Interviewer: The target is a carrier domain-containing protein from Gammaproteobacteria, possibly just one domain of it: MERRRQIKQFVLQNFLFSDKEDAIDDHDSLIRGGIVDSTGIHELILFLEQNYQISVTPEEMTPATFDSIHSVDAFVTRKLLA

The starting binder is a nanobody: QVKLEESGGGLVQAGRSLRLSCAASEHTDNITRMGWFRQAPGKERESVAVINLPSGSTSYADSVKGRFTISRDNAKKTLYLQMNSLKPEDTAVYYCAAKTSDIHGPPSWGQGTQVTVSS

Predicted complex (target, then binder):
Amino acid sequence: MERRRQIKQFVLQNFLFSDKEDAIDDHDSLIRGGIVDSTGIHELILFLEQNYQISVTPEEMTPATFDSIHSVDAFVTRKLLA
Amino acid sequence: QVKLEESGGGLVQAGRSLRLSCAASEHTDNITRMGWFRQAPGKERESVAVINLPSGSTSYADSVKGRFTISRDNAKKTLYLQMNSLKPEDTAVYYCAAKTSDIHGPPSWGQGTQVTVSS
Repeated sequence: MERRRQIKQFVLQNFLFSDKEDAIDDHDSLIRGGIVDSTGIHELILFLEQNYQISVTPEEMTPATFDSIHSVDAFVTRKLLA
Repeated sequence: QVKLEESGGGLVQAGRSLRLSCAASEHTDNITRMGWFRQAPGKERESVAVINLPSGSTSYADSVKGRFTISRDNAKKTLYLQMNSLKPEDTAVYYCAAKTSDIHGPPSWGQGTQVTVSS
């Protein structure tokens, strides 16, 4: 829950220029909505690697993994439990 | 540290058009996103349009789709908002914003330009 909020704040501030939590739903598509492009995905990955001290492999860099705040949080959870 | 300066606002009759400009200077090489935002009296600031750079992909608020177009002249480092078919509900202070590749840095904001649409 704290991690999902941190991820959401990063997305809000960096891609939506917002501090309002209801500006995006955790299940909203980031890619189909035009909020995040390939450069944005790499920025998001860098944030996750630095903030949670995980390593994202090229095989893990799939659009589906990073297409929503919910799926990003789920991915980080899996990396931290492994 | 990106400096942003909006221009092109003013008073305009409903149904007419305006084009806003936002000149970016200083540290512009690292800009990865720019956008237009607006704040009407008594309301919270809302997103109008965002453009991702370098891809050029765009997103728009539902209230402006089909009427407003965001674009950027990369050579001049200038962001534009073409506003067609203006409505009184579009009356607001319009702000330009930019985010750089520094993932820890906050967005830079301009000081705003007033757009007033009379019926």

Where do they meet?

Designer: The target's Phe17 sits among binder residues Arg33, Phe37, Val50, Ala97, Lys99, Pro107 and Trp109, numbered sequentially rather than by an antibody scheme. Of the binder's loops, CDR1 meets target Glu43, CDR2 meets Asp37, and CDR3 covers Phe10, Leu46 and Phe47. All structures and effects on binding here are computed, not measured.

Interviewer: Would S55K leave binding unaffected?

Designer: No, predicted binding drops. Ser55 in CDR2 hydrogen-bonds to target Asp37, and with lysine no reliable pose emerges. Despite its complementary charge, lysine may be too long here. The starting design remains the incumbent, our best so far.

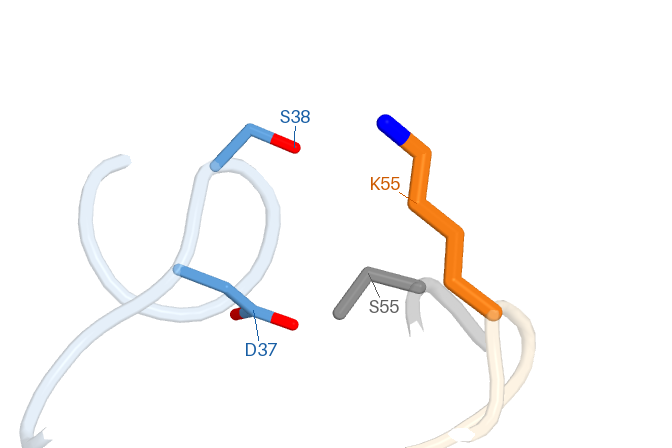
S55K near target Asp37 and Ser38, with the old side chain gray, the new one orange and target residues blue. Dashes in these pictures mark polar contacts in a single prediction; the text follows the consensus of the predictions, so the two can differ.

Interviewer: Suppose S57Y and P107D were present. Would the binder be poorer?

Designer: Yes, it is predicted to be far poorer. Ser57 in CDR2 grazes target Gly34 and Asp37, while Pro107 in CDR3 rests on Phe17. The variant has no dependable pose. A charge beside that phenyl ring could be costly, but either mutation may be responsible.

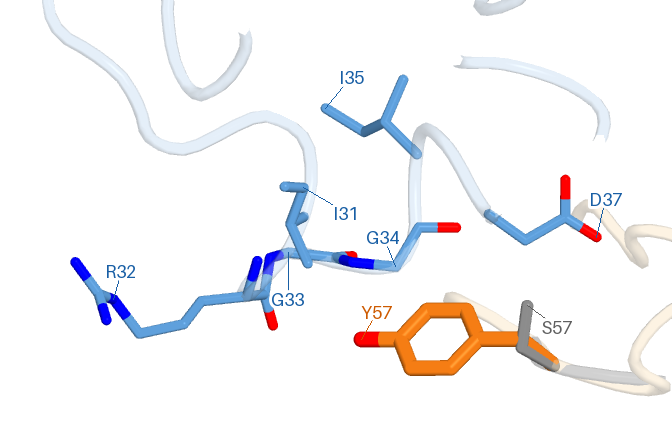
S57Y laid onto the incumbent's pose, near target Gly34 and Asp37.

Interviewer: Does P54G gain or lose affinity?

Designer: It loses a great deal of predicted affinity. Pro54 in CDR2 only brushes target Thr39, so contacts hardly explain why the variant's placement becomes uncertain. Exchanging rigid proline for flexible glycine may loosen the loop.

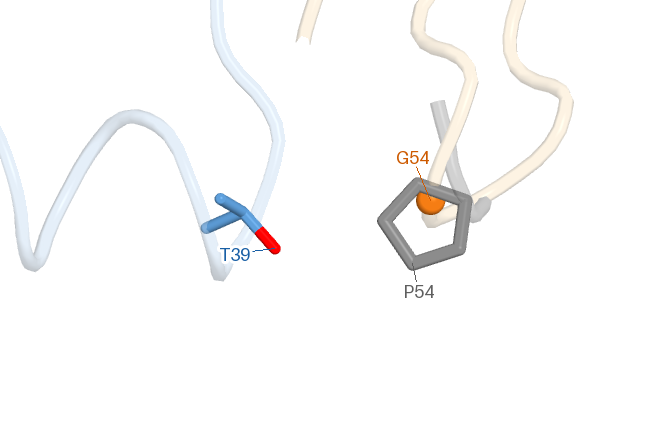
P54G laid onto the incumbent's pose, beside target Thr39.

Interviewer: Are T32V and H104Y together favourable or unfavourable?

Designer: Favourable in the prediction, and this design becomes the incumbent. In CDR1, Val32 gives up threonine's hydrogen bond to target Glu43. In CDR3, Tyr104 keeps histidine's hydrogen bond to target Gln50 and adds packing against Phe47. That aromatic contact plausibly helps, though neither mutation is tested alone.

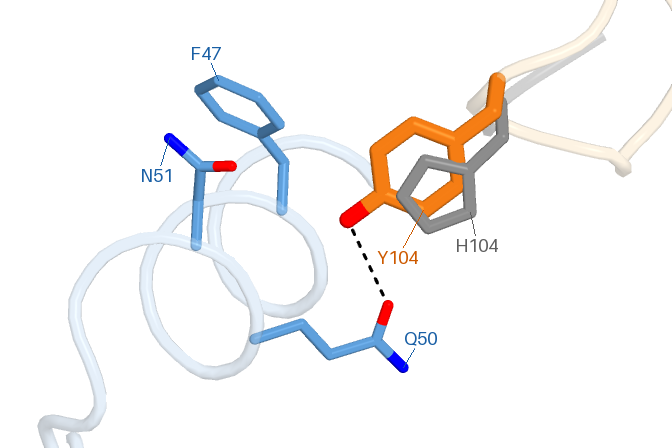
H104Y with target Phe47, Gln50 and Asn51.

Interviewer: Is it true that R33S would leave binding unchanged?

Designer: No, computed binding falls sharply. Arg33 in CDR1 forms a salt bridge with target Glu43, hydrogen-bonds to the backbone of Asn14, and lies against Phe15 and Phe17. Serine has neither the reach nor the charge, which may be why no convincing complex appears.

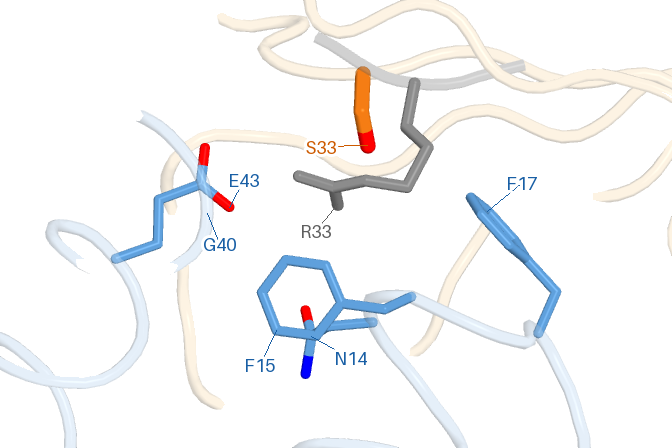
R33S with target Asn14, Phe15, Phe17 and Glu43.

Interviewer: With Y104I, would the binder be poorer?

Designer: Yes, much poorer, as modelled. The binder's Tyr104 offers a ring to target Phe47 and a hydrogen bond to Gln50. Isoleucine can offer neither, and its pose is unresolved, suggesting that hydrophobicity alone is insufficient.

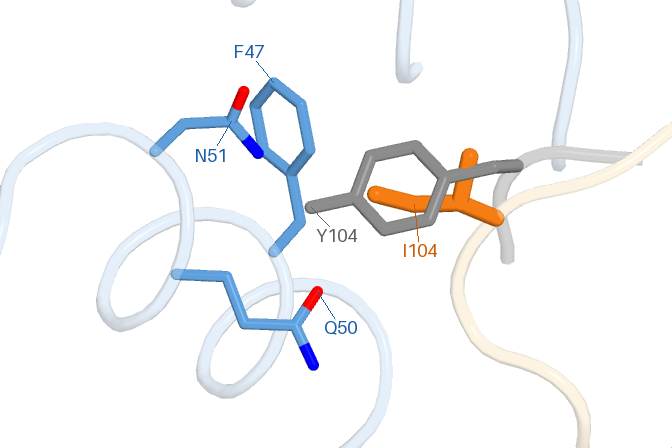
Y104I with target Phe47, Gln50 and Asn51.

Interviewer: Does R33V gain or lose against the incumbent?

Designer: It loses heavily in predicted affinity, with no trustworthy pose. Valine might seem suited to target Phe15 and Phe17, but like serine it cannot replace arginine's polar links to Asn14 and Glu43.

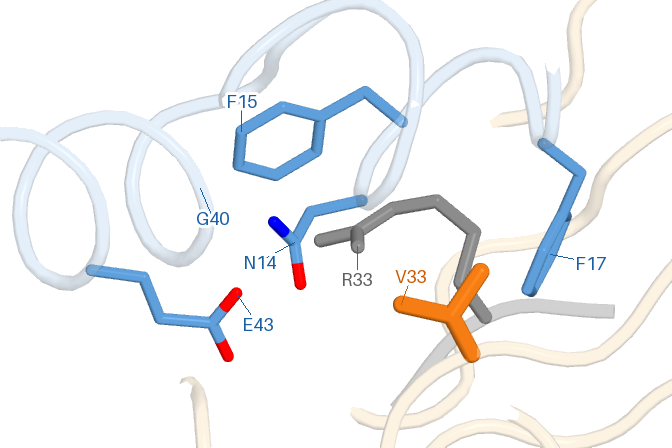
R33V with target Asn14, Phe15, Phe17 and Glu43.

Interviewer: Is I103L favourable or unfavourable?

Designer: It is computed to be favourable and joins the incumbent. Leu103 in CDR3 touches the same target residues as isoleucine: Phe10, Glu43, Leu46 and Phe47. Its different branching may let the binder settle differently. Binder Ser57 gains a hydrogen bond to target Asp37, and binder Gly105 and Pro107 pick up target Gln13. Meanwhile, binder Asn52 loses its bond to target Gly34, and binder Ser55 its packing against Asp37.

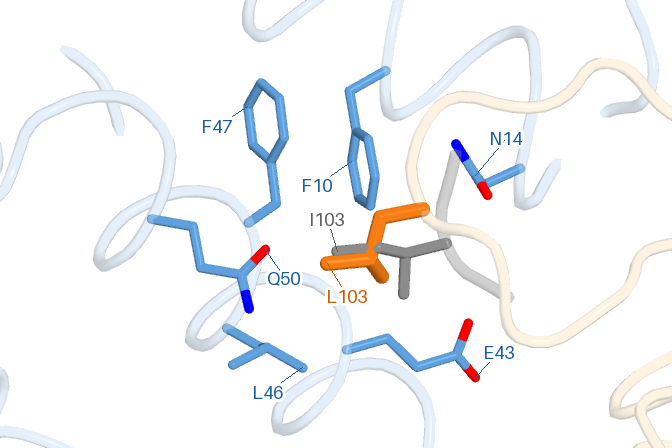
I103L among target Phe10, Glu43, Leu46 and Phe47.

Interviewer: Would binding be indifferent to A97F?

Designer: No, it is expected to drop steeply. Ala97, at the base of CDR3, sits against target Phe17. With phenylalanine the binder adopts a different pose, its new ring meeting target Pro58. There is probably no room for that ring in the original pocket.

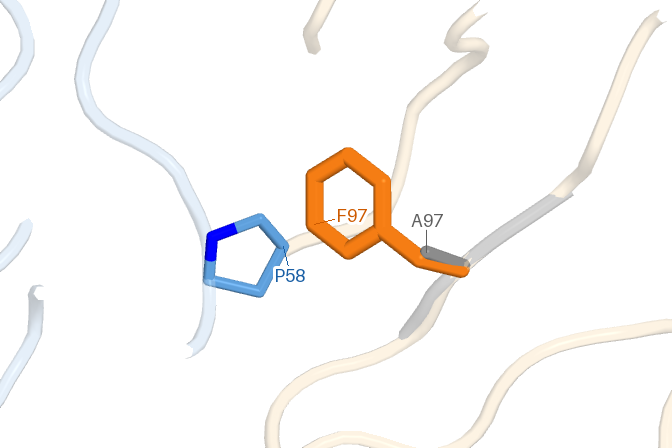
A97F with target Pro58, the incumbent laid onto the variant's pose.

Interviewer: Suppose the design carried A98P. Would it bind more poorly?

Designer: Yes, far more poorly by prediction. Ala98 in CDR3 has only glancing contact with target Phe17, yet the proline variant cannot be placed reliably. Proline removes a backbone hydrogen-bond donor and may distort the strand carrying binder Ala97 and Lys99.

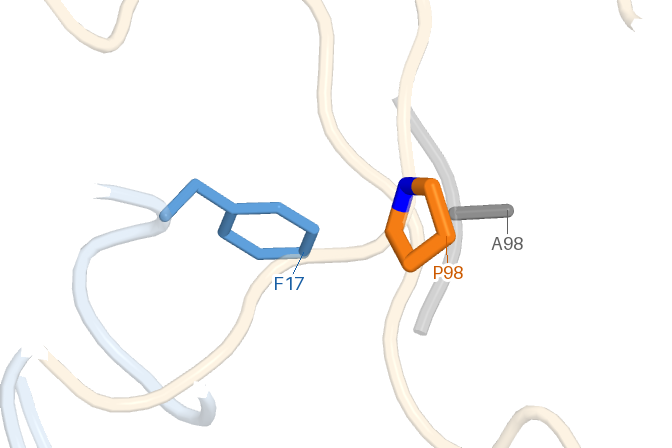
A98P laid onto the incumbent's pose, near target Phe17.

Interviewer: With Leu103 now in the binder, does R33S gain or lose affinity?

Designer: It again loses greatly in the model, and the pose is uncertain. The altered CDR3 apparently cannot compensate for arginine's hold on target Asn14, Phe15, Phe17 and Glu43.

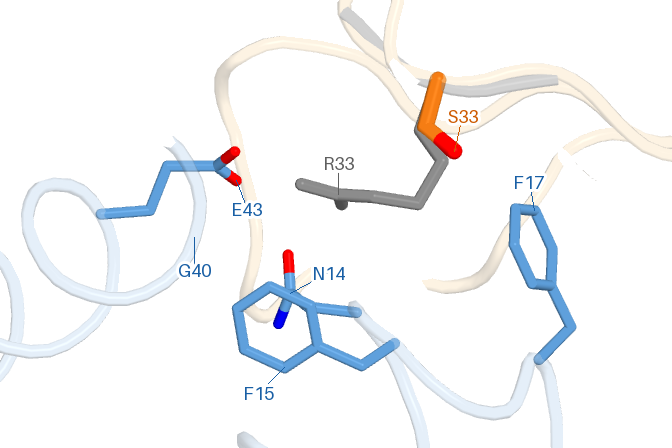
R33S laid onto the incumbent's pose, with target Asn14, Phe15, Phe17 and Glu43.

Interviewer: Does N52T help or hurt?

Designer: It helps predicted binding and is carried forward. Asn52 in CDR2 now just leans on target Asp37. Threonine keeps that contact and adds Thr39, while binder Ser57 gains packing against Asp37. A compact, branched side chain seems to fit this space better.

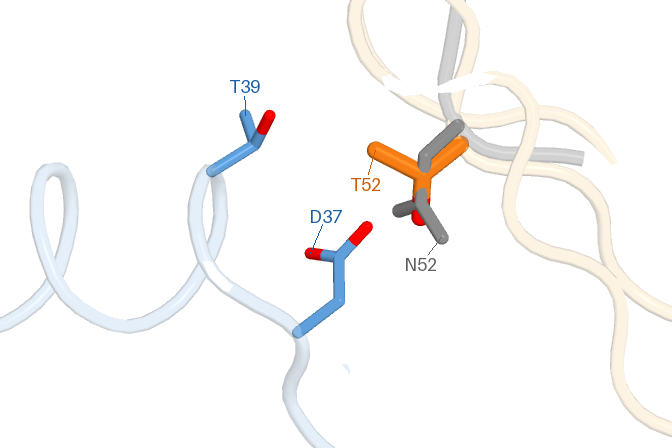
N52T with target Asp37 and Thr39.

Interviewer: Would P54S with Y104F leave binding as it is?

Designer: No, modelled binding drops. In the incumbent, Pro54 now rests on target Thr39, which serine scarcely reaches. Binder Tyr104 now hydrogen-bonds to target Asn51; phenylalanine touches Phe47 and Asn51 but lacks the hydroxyl for that bond. Around target Asp37, binder Thr52 trades packing for a hydrogen bond, Ser55 loses its bond and Ser57 its packing. Either mutation could account for the decline.

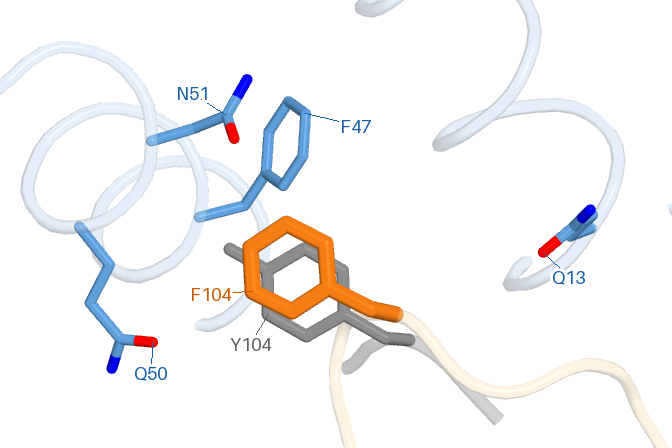
Y104F with target Gln13, Phe47, Gln50 and Asn51.

Interviewer: Would P54I make a poorer binder?

Designer: Yes, a poorer one is predicted. Isoleucine makes no lasting target contact where proline meets Thr39, although binder Thr52 gains a hydrogen bond to target Asp37. Proline's shape seems to matter more than its hydrophobicity.

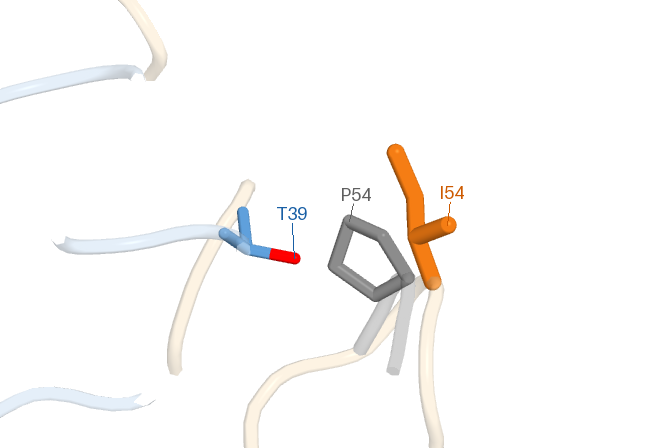
P54I beside target Thr39.

Interviewer: And does P54A gain or lose affinity?

Designer: It loses predicted affinity. Again the contact with target Thr39 disappears and binder Thr52 bonds to target Asp37. With both small and large replacements faring worse, I infer that proline's ring helps shape this turn.

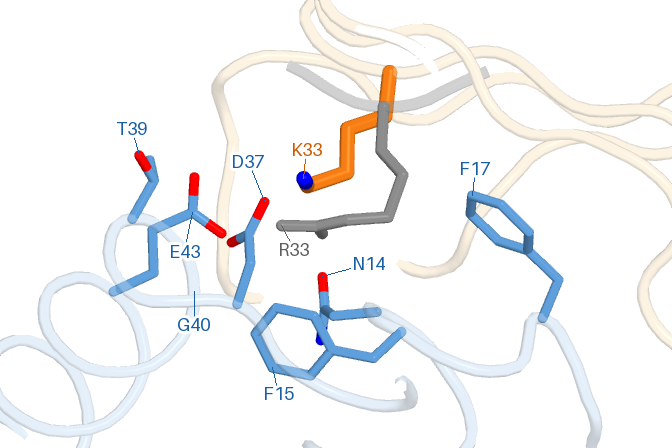
R33K with target Asn14, Phe15, Phe17 and Glu43.

Interviewer: Before P54A in the order of designs comes R33K with Y104W. Is that pair favourable or unfavourable?

Designer: Strongly unfavourable in the prediction, with no secure pose. Lysine keeps the charge of binder Arg33 but lacks the branched head that links target Asn14 and Glu43. Tryptophan keeps an aromatic surface for target Phe47 but is bulkier than tyrosine and has no hydroxyl for Asn51. Their effects cannot be separated, and neither this pair nor P54A is kept.

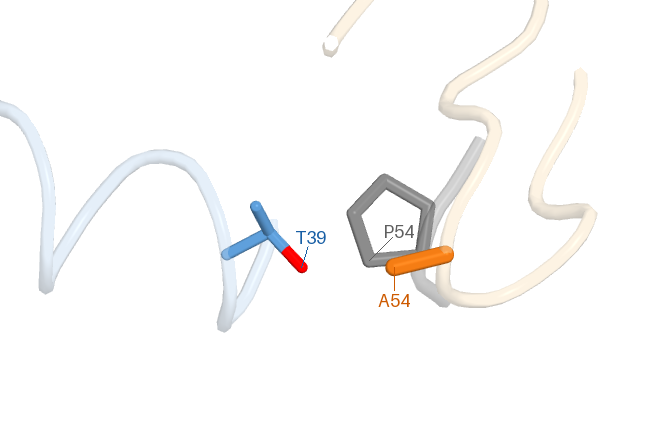
P54A beside target Thr39.

Interviewer: Is it true that Y104F with P107N would leave binding unaffected?

Designer: No, predicted binding falls a long way. Binder Phe104 touches target Phe47 and Gln50 but loses the hydrogen bonds to Asn51 and Gln13. Binder Asn107 keeps contact with target Phe17 and bonds to the backbone of Gln13. Nearby, binder Leu103 lets go of target Asn14 and Phe47, and binder Gly105 of Gln13, suggesting that the pair unsettles CDR3.

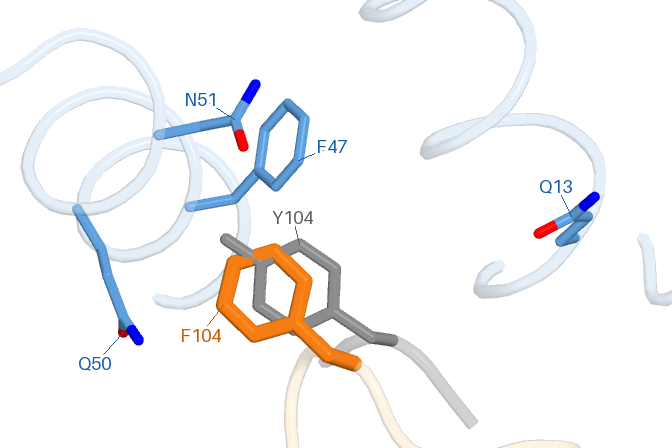
Y104F with target Gln13, Phe47, Gln50 and Asn51.

Interviewer: Suppose V32P were present. Would the binder be poorer?

Designer: Yes, far poorer as computed, with no clear pose. Binder Val32 only skims target Thr39 and Glu43, so its contacts explain little. Proline may bend CDR1 and displace the neighbouring Arg33.

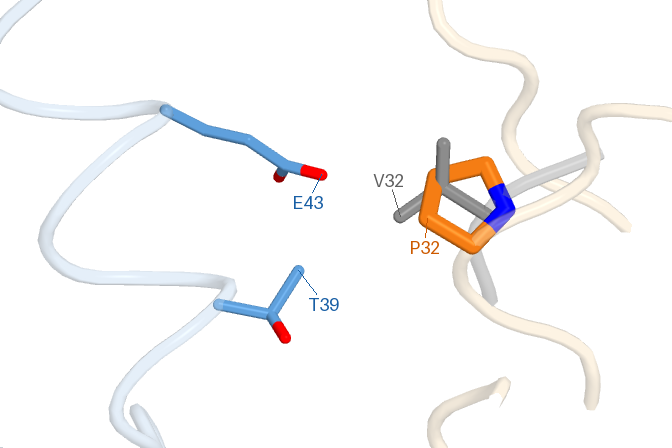
V32P near target Thr39 and Glu43.

Interviewer: Does S59N with P106K gain or lose affinity?

Designer: It gains predicted affinity and becomes the incumbent. In CDR2, Ser59 grazes target Gly34, and asparagine also grazes Gly33. In CDR3, position 106 only brushes target Gln13 with either side chain. Binder Tyr104 and Gly105 lose their backbone hydrogen bonds to Gln13, so the contacts do not explain the gain.

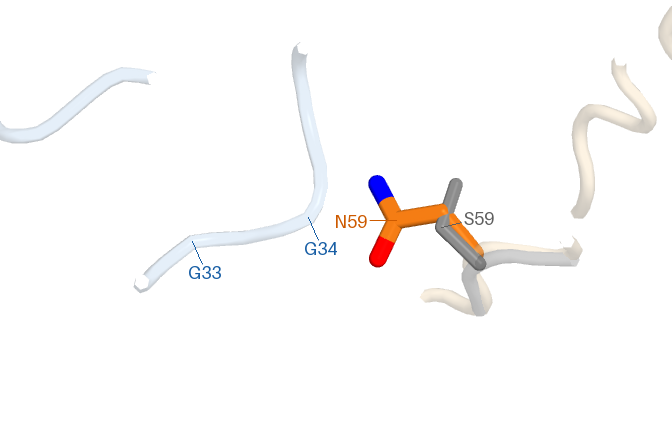
S59N near target Gly33 and Gly34.

Interviewer: Which design is best overall?

Designer: That one, carrying T32V, N52T, S59N, I103L, H104Y and P106K. It is predicted to bind far better than the start, with a confidently modelled interface: QVKLEESGGGLVQAGRSLRLSCAASEHTDNIVRMGWFRQAPGKERESVAVITLPSGSTNYADSVKGRFTISRDNAKKTLYLQMNSLKPEDTAVYYCAAKTSDLYGKPSWGQGTQVTVSS

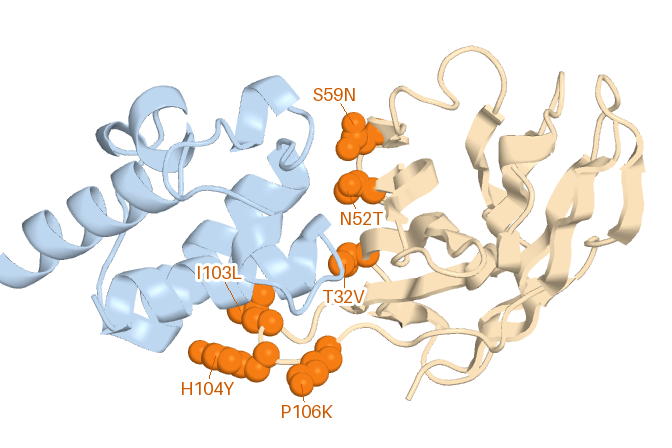
The final complex, with the target pale blue, the binder pale orange and side chains that differ from the start as orange spheres.

Interviewer: What does this target want from a binder?

Designer: The predictions favour arginine at binder position 33, spanning target Asn14, Phe15, Phe17 and Glu43. Binder Phe37, Lys99, Pro107, Trp109 and a small Ala97 complete the pocket for target Phe17. Leucine at 103 suits the target's Phe10, Leu46 and Phe47 patch, and tyrosine at 104 supplies both a ring and a hydrogen bond. Facing target Asp37 and Thr39, the preference is for small hydroxyl side chains at binder positions 52, 55 and 57, with proline at 54.

On the binder, the predictions argue against replacing Arg33, Pro54 or Tyr104, putting lysine at 55 or a large ring at 97, and introducing proline at 32 or 98.